Interviewer: What is the target, and where does the binder sit?

Designer: It is a bacterial nitroreductase domain-containing protein. A 67-residue minibinder lies against several of its helices and neighbouring loops, where hydrophobic side chains mix with charged ones. All structures and binding effects here are computed, not measured.

Interviewer: The target sequence is: MNVMHTMRRTYSTAKKFLIRQIPSADAKHILESYLALPDKSNDPVQINELFARLLASAQNANMKASVIGGSIDGIDNLGKALFSFNPRKVEKTFSNDPGSLLKHIVKTLKPRGQIRKTPRSIWPKYCKTILSSAAFFGQFKGGNDFYAWANHLYKDQRSMAALPMILAAEVEGIGYPLACDFLKELGFVDYGKPDVHVIQIFVGIGLCEQGASPYHIQKIISQIASAAGVSSYNVDKLFWLIGSGRFYNHPEIGNNGLIGRNKDKFIAEFNA

The starting binder is: DIEAWIKSLSRLSPKSLHVLLREQKDDEGIEIDEAYRNLTEDDIRNMSDEELERLRYDIAEAFERLR

The two are predicted to dock like this:
């Protein structure tokens, strides 16, 4: 059985399965409302704003709340220490010296709470995120240059999964899922957020091994999407809904939108 | 288009090239030159311009040969 046939059958089987699980006479319509691509502008954002947005997203990495932002009365106040979020000025002033940057932030913003300076502490780690992000964004001539580069990778099914991985590698403290979210907010909307629900289903139906990287999972999503003639966003959302059972826009079905987690049932039925 | 891939890869740090190389080692149907199997990030950082261009080409080729 060739790969394209297997991927197309995987999609069609999953979609038919989920429609049967939705407790509504309108199940197909309800499902389609989640599978549609978001309507998000892809107009180029200026490079300083890209830098600011990435840093705002990164403050929440591995944290429950906006700890960094909360200590300085809002994450936008970083601009006072970062030359209005100018990546080239940040790199020129601090180079690859997180300690110098941290000293400057403490003097300029006076963050609340104890500021630990060991390398694993919140602020020293975040300073590394700031400097690596500045180095990355500083190489682009402006927002149009970044979007041209990103679109080249994004518009090819074979390379689109690599774009979030490149961002995660270039910017310290950014994981693959956060990189996907960042890109989606910029209008590169055709990414899933490969989470435990999707990963566990793919392992259970034999599409990948346990421990596959988020990059590899996104490649599988894109392969299914290509074979089925749908978006990667569509595929990710479909499997996420099978796993999570969370129809957040339809509180009238199930238990306030929760129809139950159907991962195990789907895996058993797919493998039968 | 391999030429477009090579241009895109020229913007990447040694760390990102190392990550891409590592992920290509795990892809089915993609053969990686044995010389690359044990490369570190520092090895890539120390490459000549010629060696680095060859690495970019080999990574780009791996992306183009999906099965």
């Amino acid at each position: 059985m060739n790969v394209m046939h297997t991927m197309r059958r995987t999609y069609s089987t999953a979609k038919k399965f989920l429609i049967r699980q939705i407790p509504s006479a309108d199940a197909k319509h309800i499902l389609e409302s989640y599978l549609a691509l978001p309507d998000k502008s892809n107009d180029p954002v200026q490079i300083n704003e890209l830098f600011a947005r990435l840093l705002a997203s990164a403050q929440n990495a591995n944290m429950k709340a906006s700890v960094i932002g909360g200590s300085i009365d809002g994450i936008d106040n970083l601009g006072k220490a970062l030359f209005s979020f100018n990546p080239r000025k940040v790199e020129k002033t601090f180079s690859n010296d997180p300690g110098s940057l941290l000293k400057h932030i403490v003097k300029t913003l006076k963050p609340r709470g104890q500021i630990r300076k060991t390398p694993r502490s919140i602020w020293p780690k975040y300073c590394k995120t700031i400097l690596s992000s500045a180095a990355f964004f500083g190489q682009f001539k402006g927002g149009n240059d970044f979007y041209a580069w990103a679109n080249h990778l994004y518009k090819d099914q074979r390379s689109m999964a690599a774009l979030p991985m490149i961002l995660a590698a270039e910017v310290e403290g950014i994981g693959y899922p956060l990189a996907c979210d960042f890109l989606k907010e910029l209008g590169f909307v055709d990414y899933g957020k490969p989470d435990v629900h999707v990963i566990q289903i793919f392992v259970g139906i034999g599409l990948c091994e346990q421990g596959a990287s988020p990059y590899h999972i996104q490649k599988i999503i894109s392969q299914i999407a290509s074979a089925a003639g749908v978006s990667s966003y569509n595929v990710d959302k479909l499997f996420w809904l099978i796993g999570s059972g969370r129809f957040y826009n339809h509180p009238e079905i199930g238990n306030n939108g929760l129809i139950g987690r159907n991962k195990d049932k789907f895996i058993a039925e797919f493998n039968a | 288009d391999i030429e477009a891939w090579i241009k895109s890869l020229s913007r990447l740090s040694p760390k990102s090239l190392h990550v891409l190389l590592r992920e290509q080692k795990d892809d089915e149907g993609i053969e990686i030159d044995e010389a690359y199997r044990n490369l570190t990030e520092d090895d890539i950082r120390n490459m000549s311009d010629e060696e680095l261009e060859r690495l970019r080409y080999d990574i780009a080729e791996a992306f183009e040969r999906l099965r």

What happens with arginine 11 to glutamine together with phenylalanine 63 to tyrosine?

Designer: Binder Arg11, in helix 1, forms a salt bridge with target Asp145, rests against Phe140 and Trp149, and has a backbone hydrogen bond to Gln139. Binder Phe63, in helix 5, touches target Ala162. The design ranks lower than the start, which remains the running best. It has no reliable predicted placement, and the effects of the two edits cannot be separated.

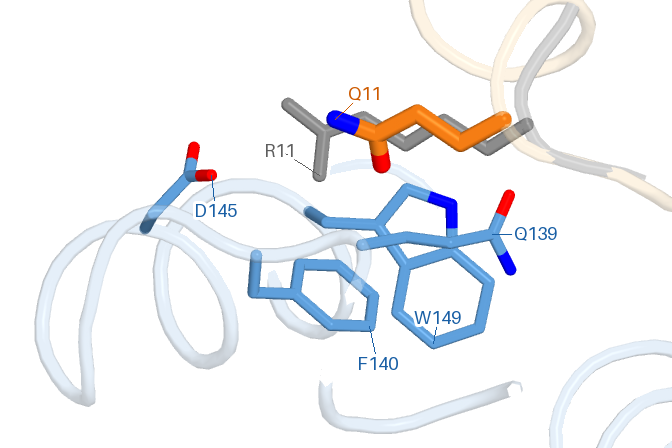
Arginine 11 to glutamine, with the old side chain gray, the new one orange, and target Gln139, Phe140, Asp145 and Trp149 blue. Throughout, dashed lines are the polar contacts of just the one model drawn; only those that persist from model to model count as bonds in the text.

Interviewer: And valine 19 to serine?

Designer: Binder Val19, in helix 2, sits against target Met165 and Ala169. The edit is predicted to diminish binding. Serine only grazes those residues, and is probably too small and polar to cover that hydrophobic patch.

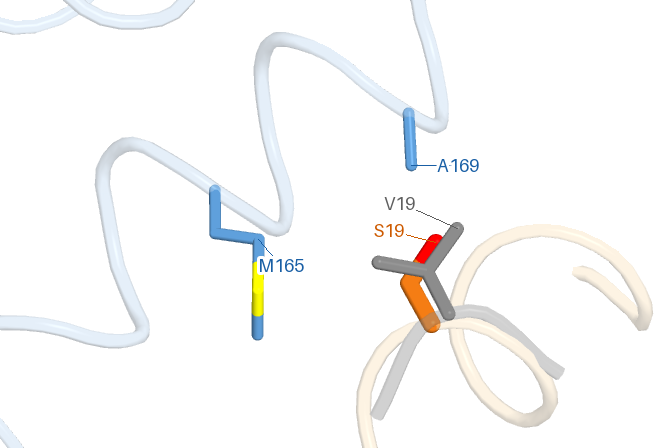
Valine 19 to serine, beside target Met165 and Ala169.

Interviewer: What about serine 16 to lysine with glutamate 23 to lysine?

Designer: Both are in binder helix 2. Ser16 hydrogen bonds to target Glu170, while Glu23 hydrogen bonds to target Ser213 and touches Met165 and Tyr215. This design ranks far lower, and its position on the target is uncertain. Either lysine could disrupt a hydrogen bond, so the pair alone cannot tell us which matters.

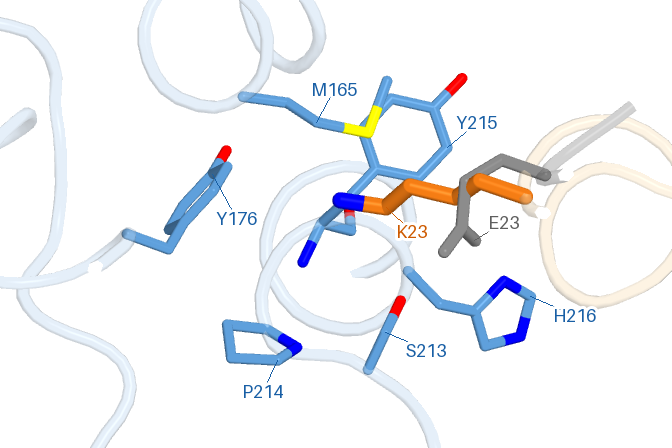
Glutamate 23 to lysine, overlaid on the earlier pose near target Met165, Ser213, Tyr215 and His216.

Interviewer: How does phenylalanine 63 to glutamine fare?

Designer: Replacing the binder ring that meets target Ala162 is predicted to diminish binding. No dependable pose emerges, but a flexible amide is plausibly a poor substitute for a broad nonpolar surface.

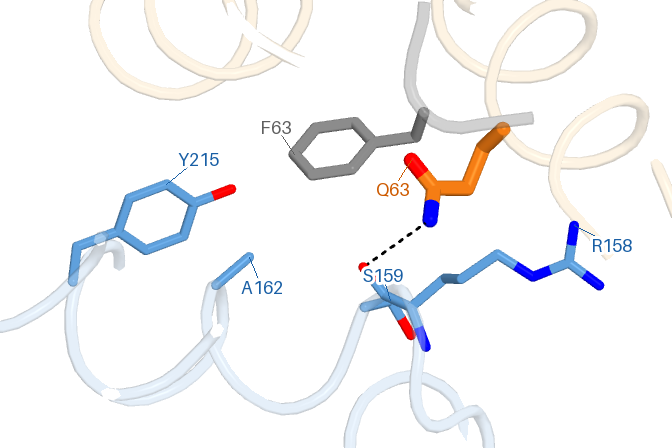
Phenylalanine 63 to glutamine, with target Arg158, Ser159, Ala162 and Tyr215.

Interviewer: And glutamate 64 to aspartate?

Designer: Binder Glu64, in helix 5, makes a salt bridge with target Arg158. The design ranks about level with the running best, and the edit is not kept. The shorter aspartate holds no consistent target contact, suggesting that the bridge contributes little here.

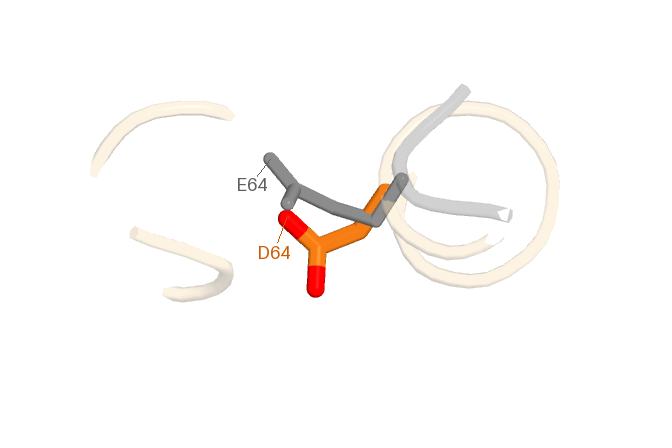
Glutamate 64 to aspartate, with the old binder overlaid on the new pose and no target residue close enough to draw.

Interviewer: What does serine 8 to glutamate do?

Designer: Binder Ser8, in helix 1, has a backbone hydrogen bond to target Trp149. The edit is predicted to diminish binding sharply. The new contacts are uncertain, though pressing a charge against the target's nonpolar Trp149 and Leu153 would probably be costly, because it must shed water.

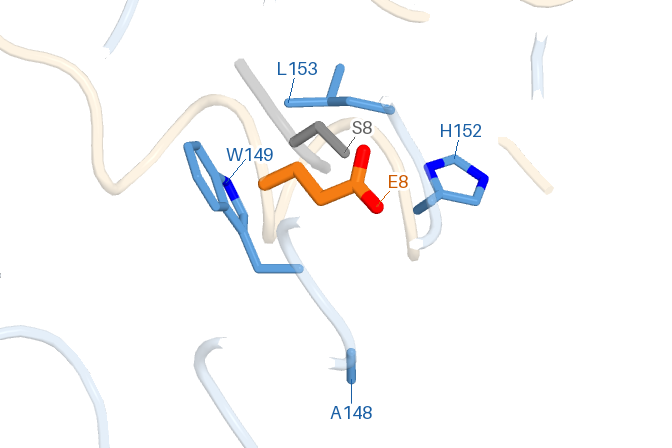
Serine 8 to glutamate, near target Trp149, His152 and Leu153.

Interviewer: And leucine 20 to glycine?

Designer: Binder Leu20, in helix 2, leans on target Met165. With glycine, the design ranks far lower and cannot be placed with confidence. Glycine removes the hydrophobic side chain and tends to loosen helices, and either effect could contribute.

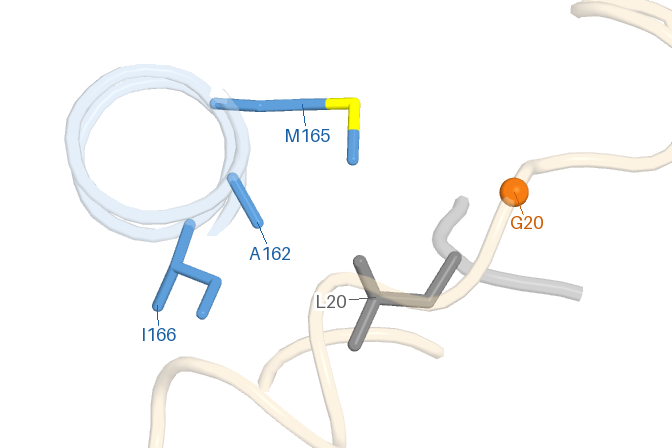
Leucine 20 to glycine, overlaid on the earlier pose beside target Ala162, Met165 and Ile166.

Interviewer: What about leucine 12 to tyrosine?

Designer: Binder Leu12, in the loop after helix 1, contacts target Ile166. Tyrosine ranks lower. The pose is unresolved, but its larger, hydroxyl-tipped ring may not fit the space that leucine occupies.

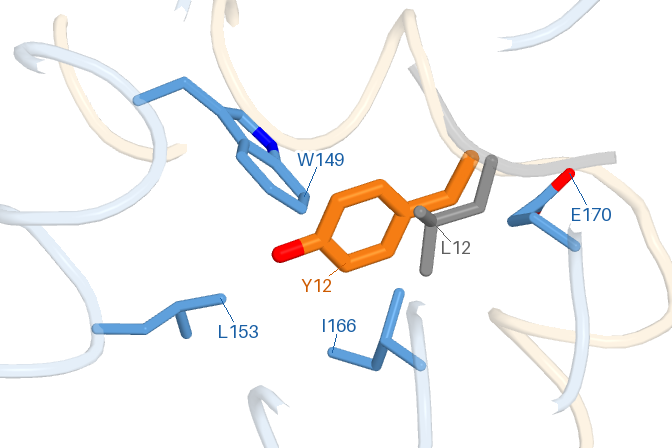
Leucine 12 to tyrosine, among target Trp149, Leu153, Ile166 and Glu170.

Interviewer: And serine 16 to lysine by itself?

Designer: Binder Ser16 lies against target Glu170 and hydrogen bonds to it. This edit alone is predicted to diminish binding greatly, and leaves no trustworthy pose. Opposite charges attract, but lysine is probably too long for such close quarters. It could account for the earlier paired result, so the effect of lysine at binder position 23 remains unknown.

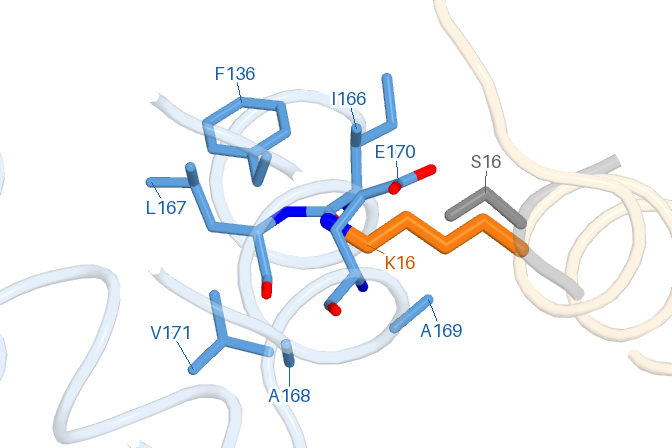
Serine 16 to lysine, overlaid on the earlier pose near target Ile166, Ala169 and Glu170.

Interviewer: How about serine 8 to valine?

Designer: Binder Ser8 offers just its backbone hydrogen bond to target Trp149. The design ranks higher and becomes the running best. Valine keeps that bond and nestles against target Trp149, His152 and Leu153. This patch seems to favor a compact hydrophobic group, which also fits the glutamate result.

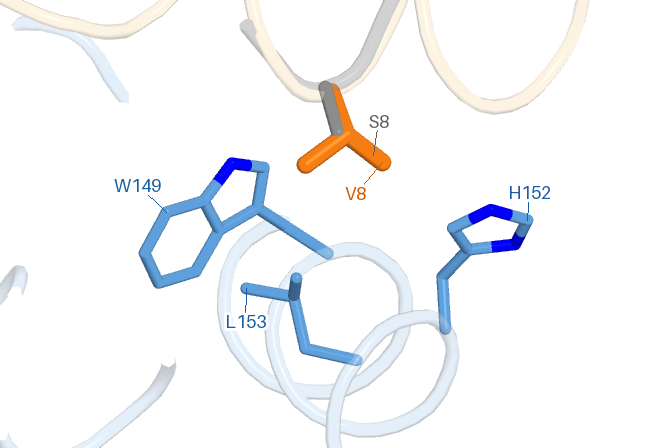
Serine 8 to valine, beside target Trp149, His152 and Leu153.

Interviewer: On that background, what does arginine 11 to tyrosine do?

Designer: Binder Arg11 touches target Gln139, Phe140 and Trp149, with the backbone bond to Gln139 and the salt bridge to Asp145. The edit is predicted to boost binding and joins Val8 in the running best. Tyrosine swaps the bridge for a hydrogen bond to Asp145 and retains the rest, while binder Arg67 gains a backbone hydrogen bond to target Arg158. A rigid ring likely suits the aromatic neighbours while its hydroxyl satisfies the acid.

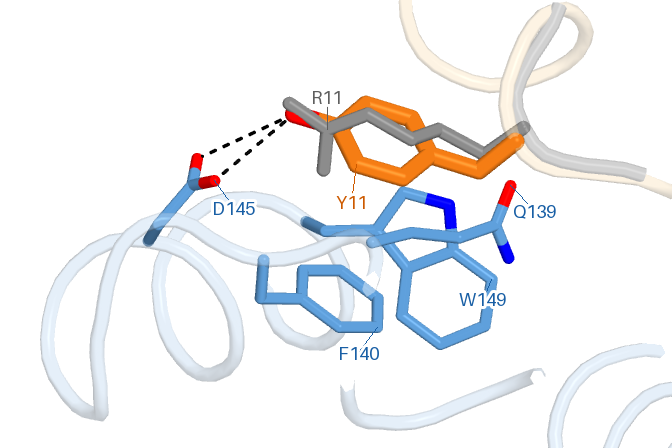
Arginine 11 to tyrosine, with target Gln139, Phe140, Asp145 and Trp149.

Interviewer: And leucine 20 to methionine?

Designer: In the running best, binder Leu20 only brushes target Ala162 and Met165. Methionine ranks lower. It reaches target Ile166, and binder Asp27 meets target His216, but binder Trp5 loses contact with target His152 and binder Arg67 loses its backbone bond. Accommodating the longer side chain may shift the binder at a cost elsewhere.

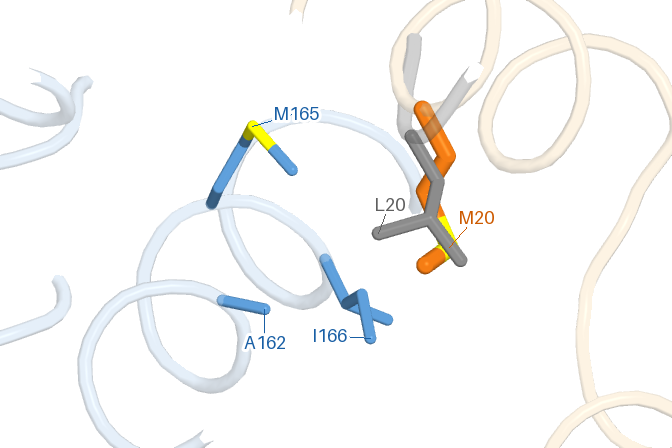
Leucine 20 to methionine, near target Ala162, Met165 and Ile166.

Interviewer: What about leucine 20 to glutamate?

Designer: This replaces the same light contacts with target Ala162 and Met165, and the design ranks far lower. No settled pose is predicted. A charge probably suits these nonpolar surroundings poorly, and leucine may also support the binder's own fold.

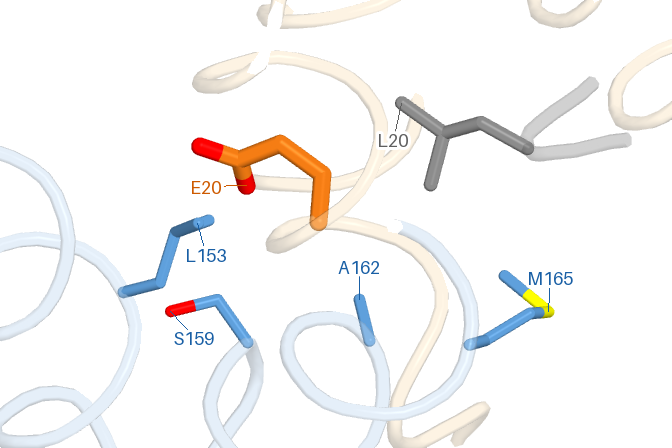
Leucine 20 to glutamate, overlaid on the earlier pose with target Leu153, Ser159, Ala162 and Met165.

Interviewer: And phenylalanine 63 to leucine?

Designer: Binder Phe63 now rests on target Ser159. The edit is predicted to diminish binding. Leucine makes no lasting target contact, and binder Leu66 comes away from target Arg158. Hydrophobicity alone seems insufficient, so the ring's size or shape may matter.

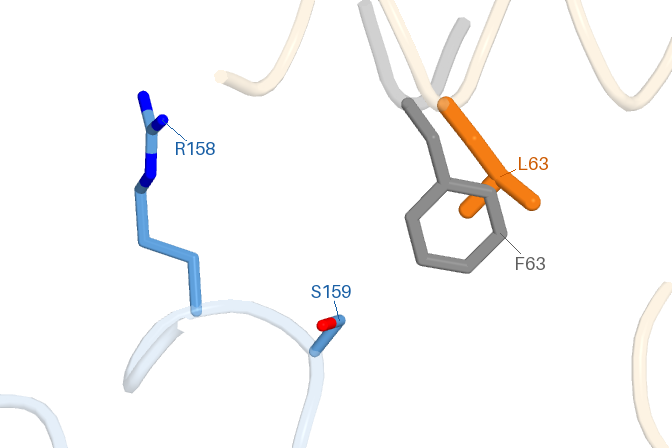
Phenylalanine 63 to leucine, beside target Arg158 and Ser159.

Interviewer: How does lysine 25 to leucine fare?

Designer: Binder Lys25, in the loop after helix 2, lies against target His216. The design ranks lower. Leucine finds no steady partner. Binder Leu12 and Glu28 gain contacts with target Trp149 and Lys219, respectively, but binder Val19 leaves target Ala169 and binder Arg67 loses its backbone bond. These mixed changes do not clearly explain the result.

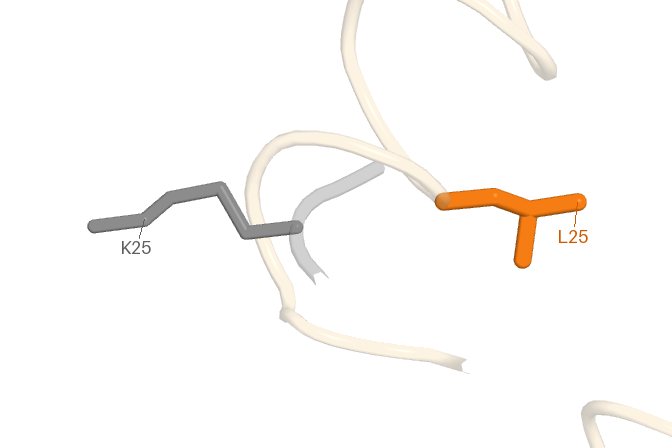
Lysine 25 to leucine, with the old binder overlaid on the new pose and no target residue within drawing range.

Interviewer: And alanine 4 to glycine with arginine 67 to proline?

Designer: Binder Ala4, in helix 1, skims target His152, and Arg67, at the binder's tail, has its backbone bond to target Arg158. The pair ranks higher, and both edits are kept. Gly4 still skims His152, and Pro67 only grazes target Gln157 and Arg158, but binder Glu64 gains a salt bridge and a backbone hydrogen bond to Arg158. Proline might settle the tail or relieve repulsion between the arginines, though neither edit can be credited alone.

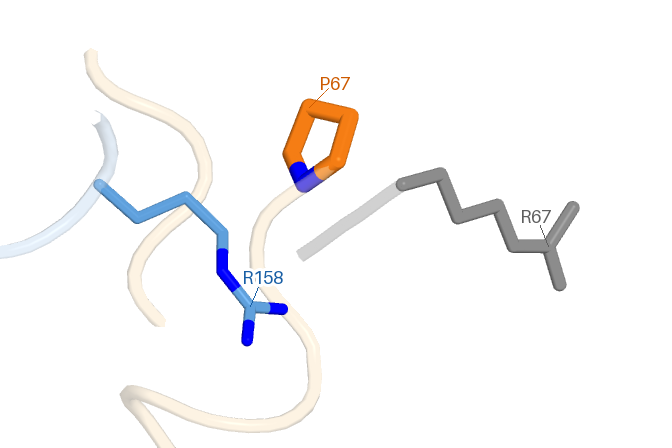
Arginine 67 to proline, beside target Arg158.

Interviewer: Which design is best overall?

Designer: The one carrying Gly4, Val8, Tyr11 and Pro67. It ranks far higher than the start, with a confidently predicted interface. Its sequence is: DIEGWIKVLSYLSPKSLHVLLREQKDDEGIEIDEAYRNLTEDDIRNMSDEELERLRYDIAEAFERLP

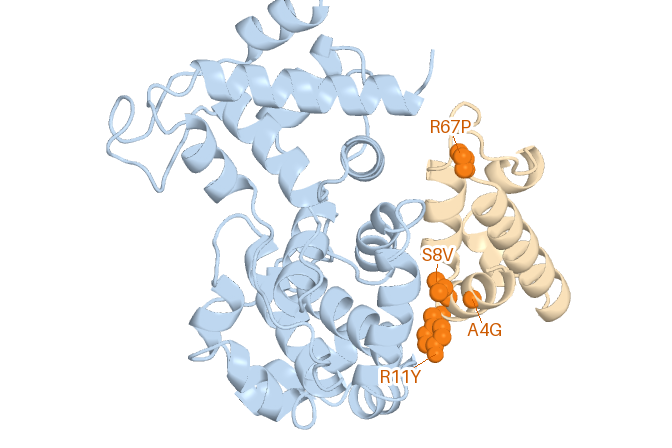
The whole final complex, with the target pale blue, the binder pale orange and side chains that differ from the start as orange spheres.

Interviewer: So what does this target want from a binder?

Designer: The predictions favor covering target Trp149 and its neighbours with a compact hydrophobic residue at binder position 8 and a tyrosine at 11 that also reaches target Asp145. Binder Trp5 and Leu12 extend that nonpolar face. In helix 2, they favor a small hydrogen bonding residue at 16, joining binder Ser13 at target Glu170, along with valine at 19 and leucine at 20. Binder Glu23, Gln24 and Lys25 engage the region of target Tyr215 and His216, while binder Glu64 and Leu66 meet target Arg158, with phenylalanine preferred at binder position 63.

They disfavor acids at binder positions 8 and 20, lysine at 16, tyrosine at 12, serine at 19, glycine at 20 and leucine at 25. Even hydrophobic replacements at 20 and 63 rank lower, so a residue with little direct target contact is not necessarily free to change.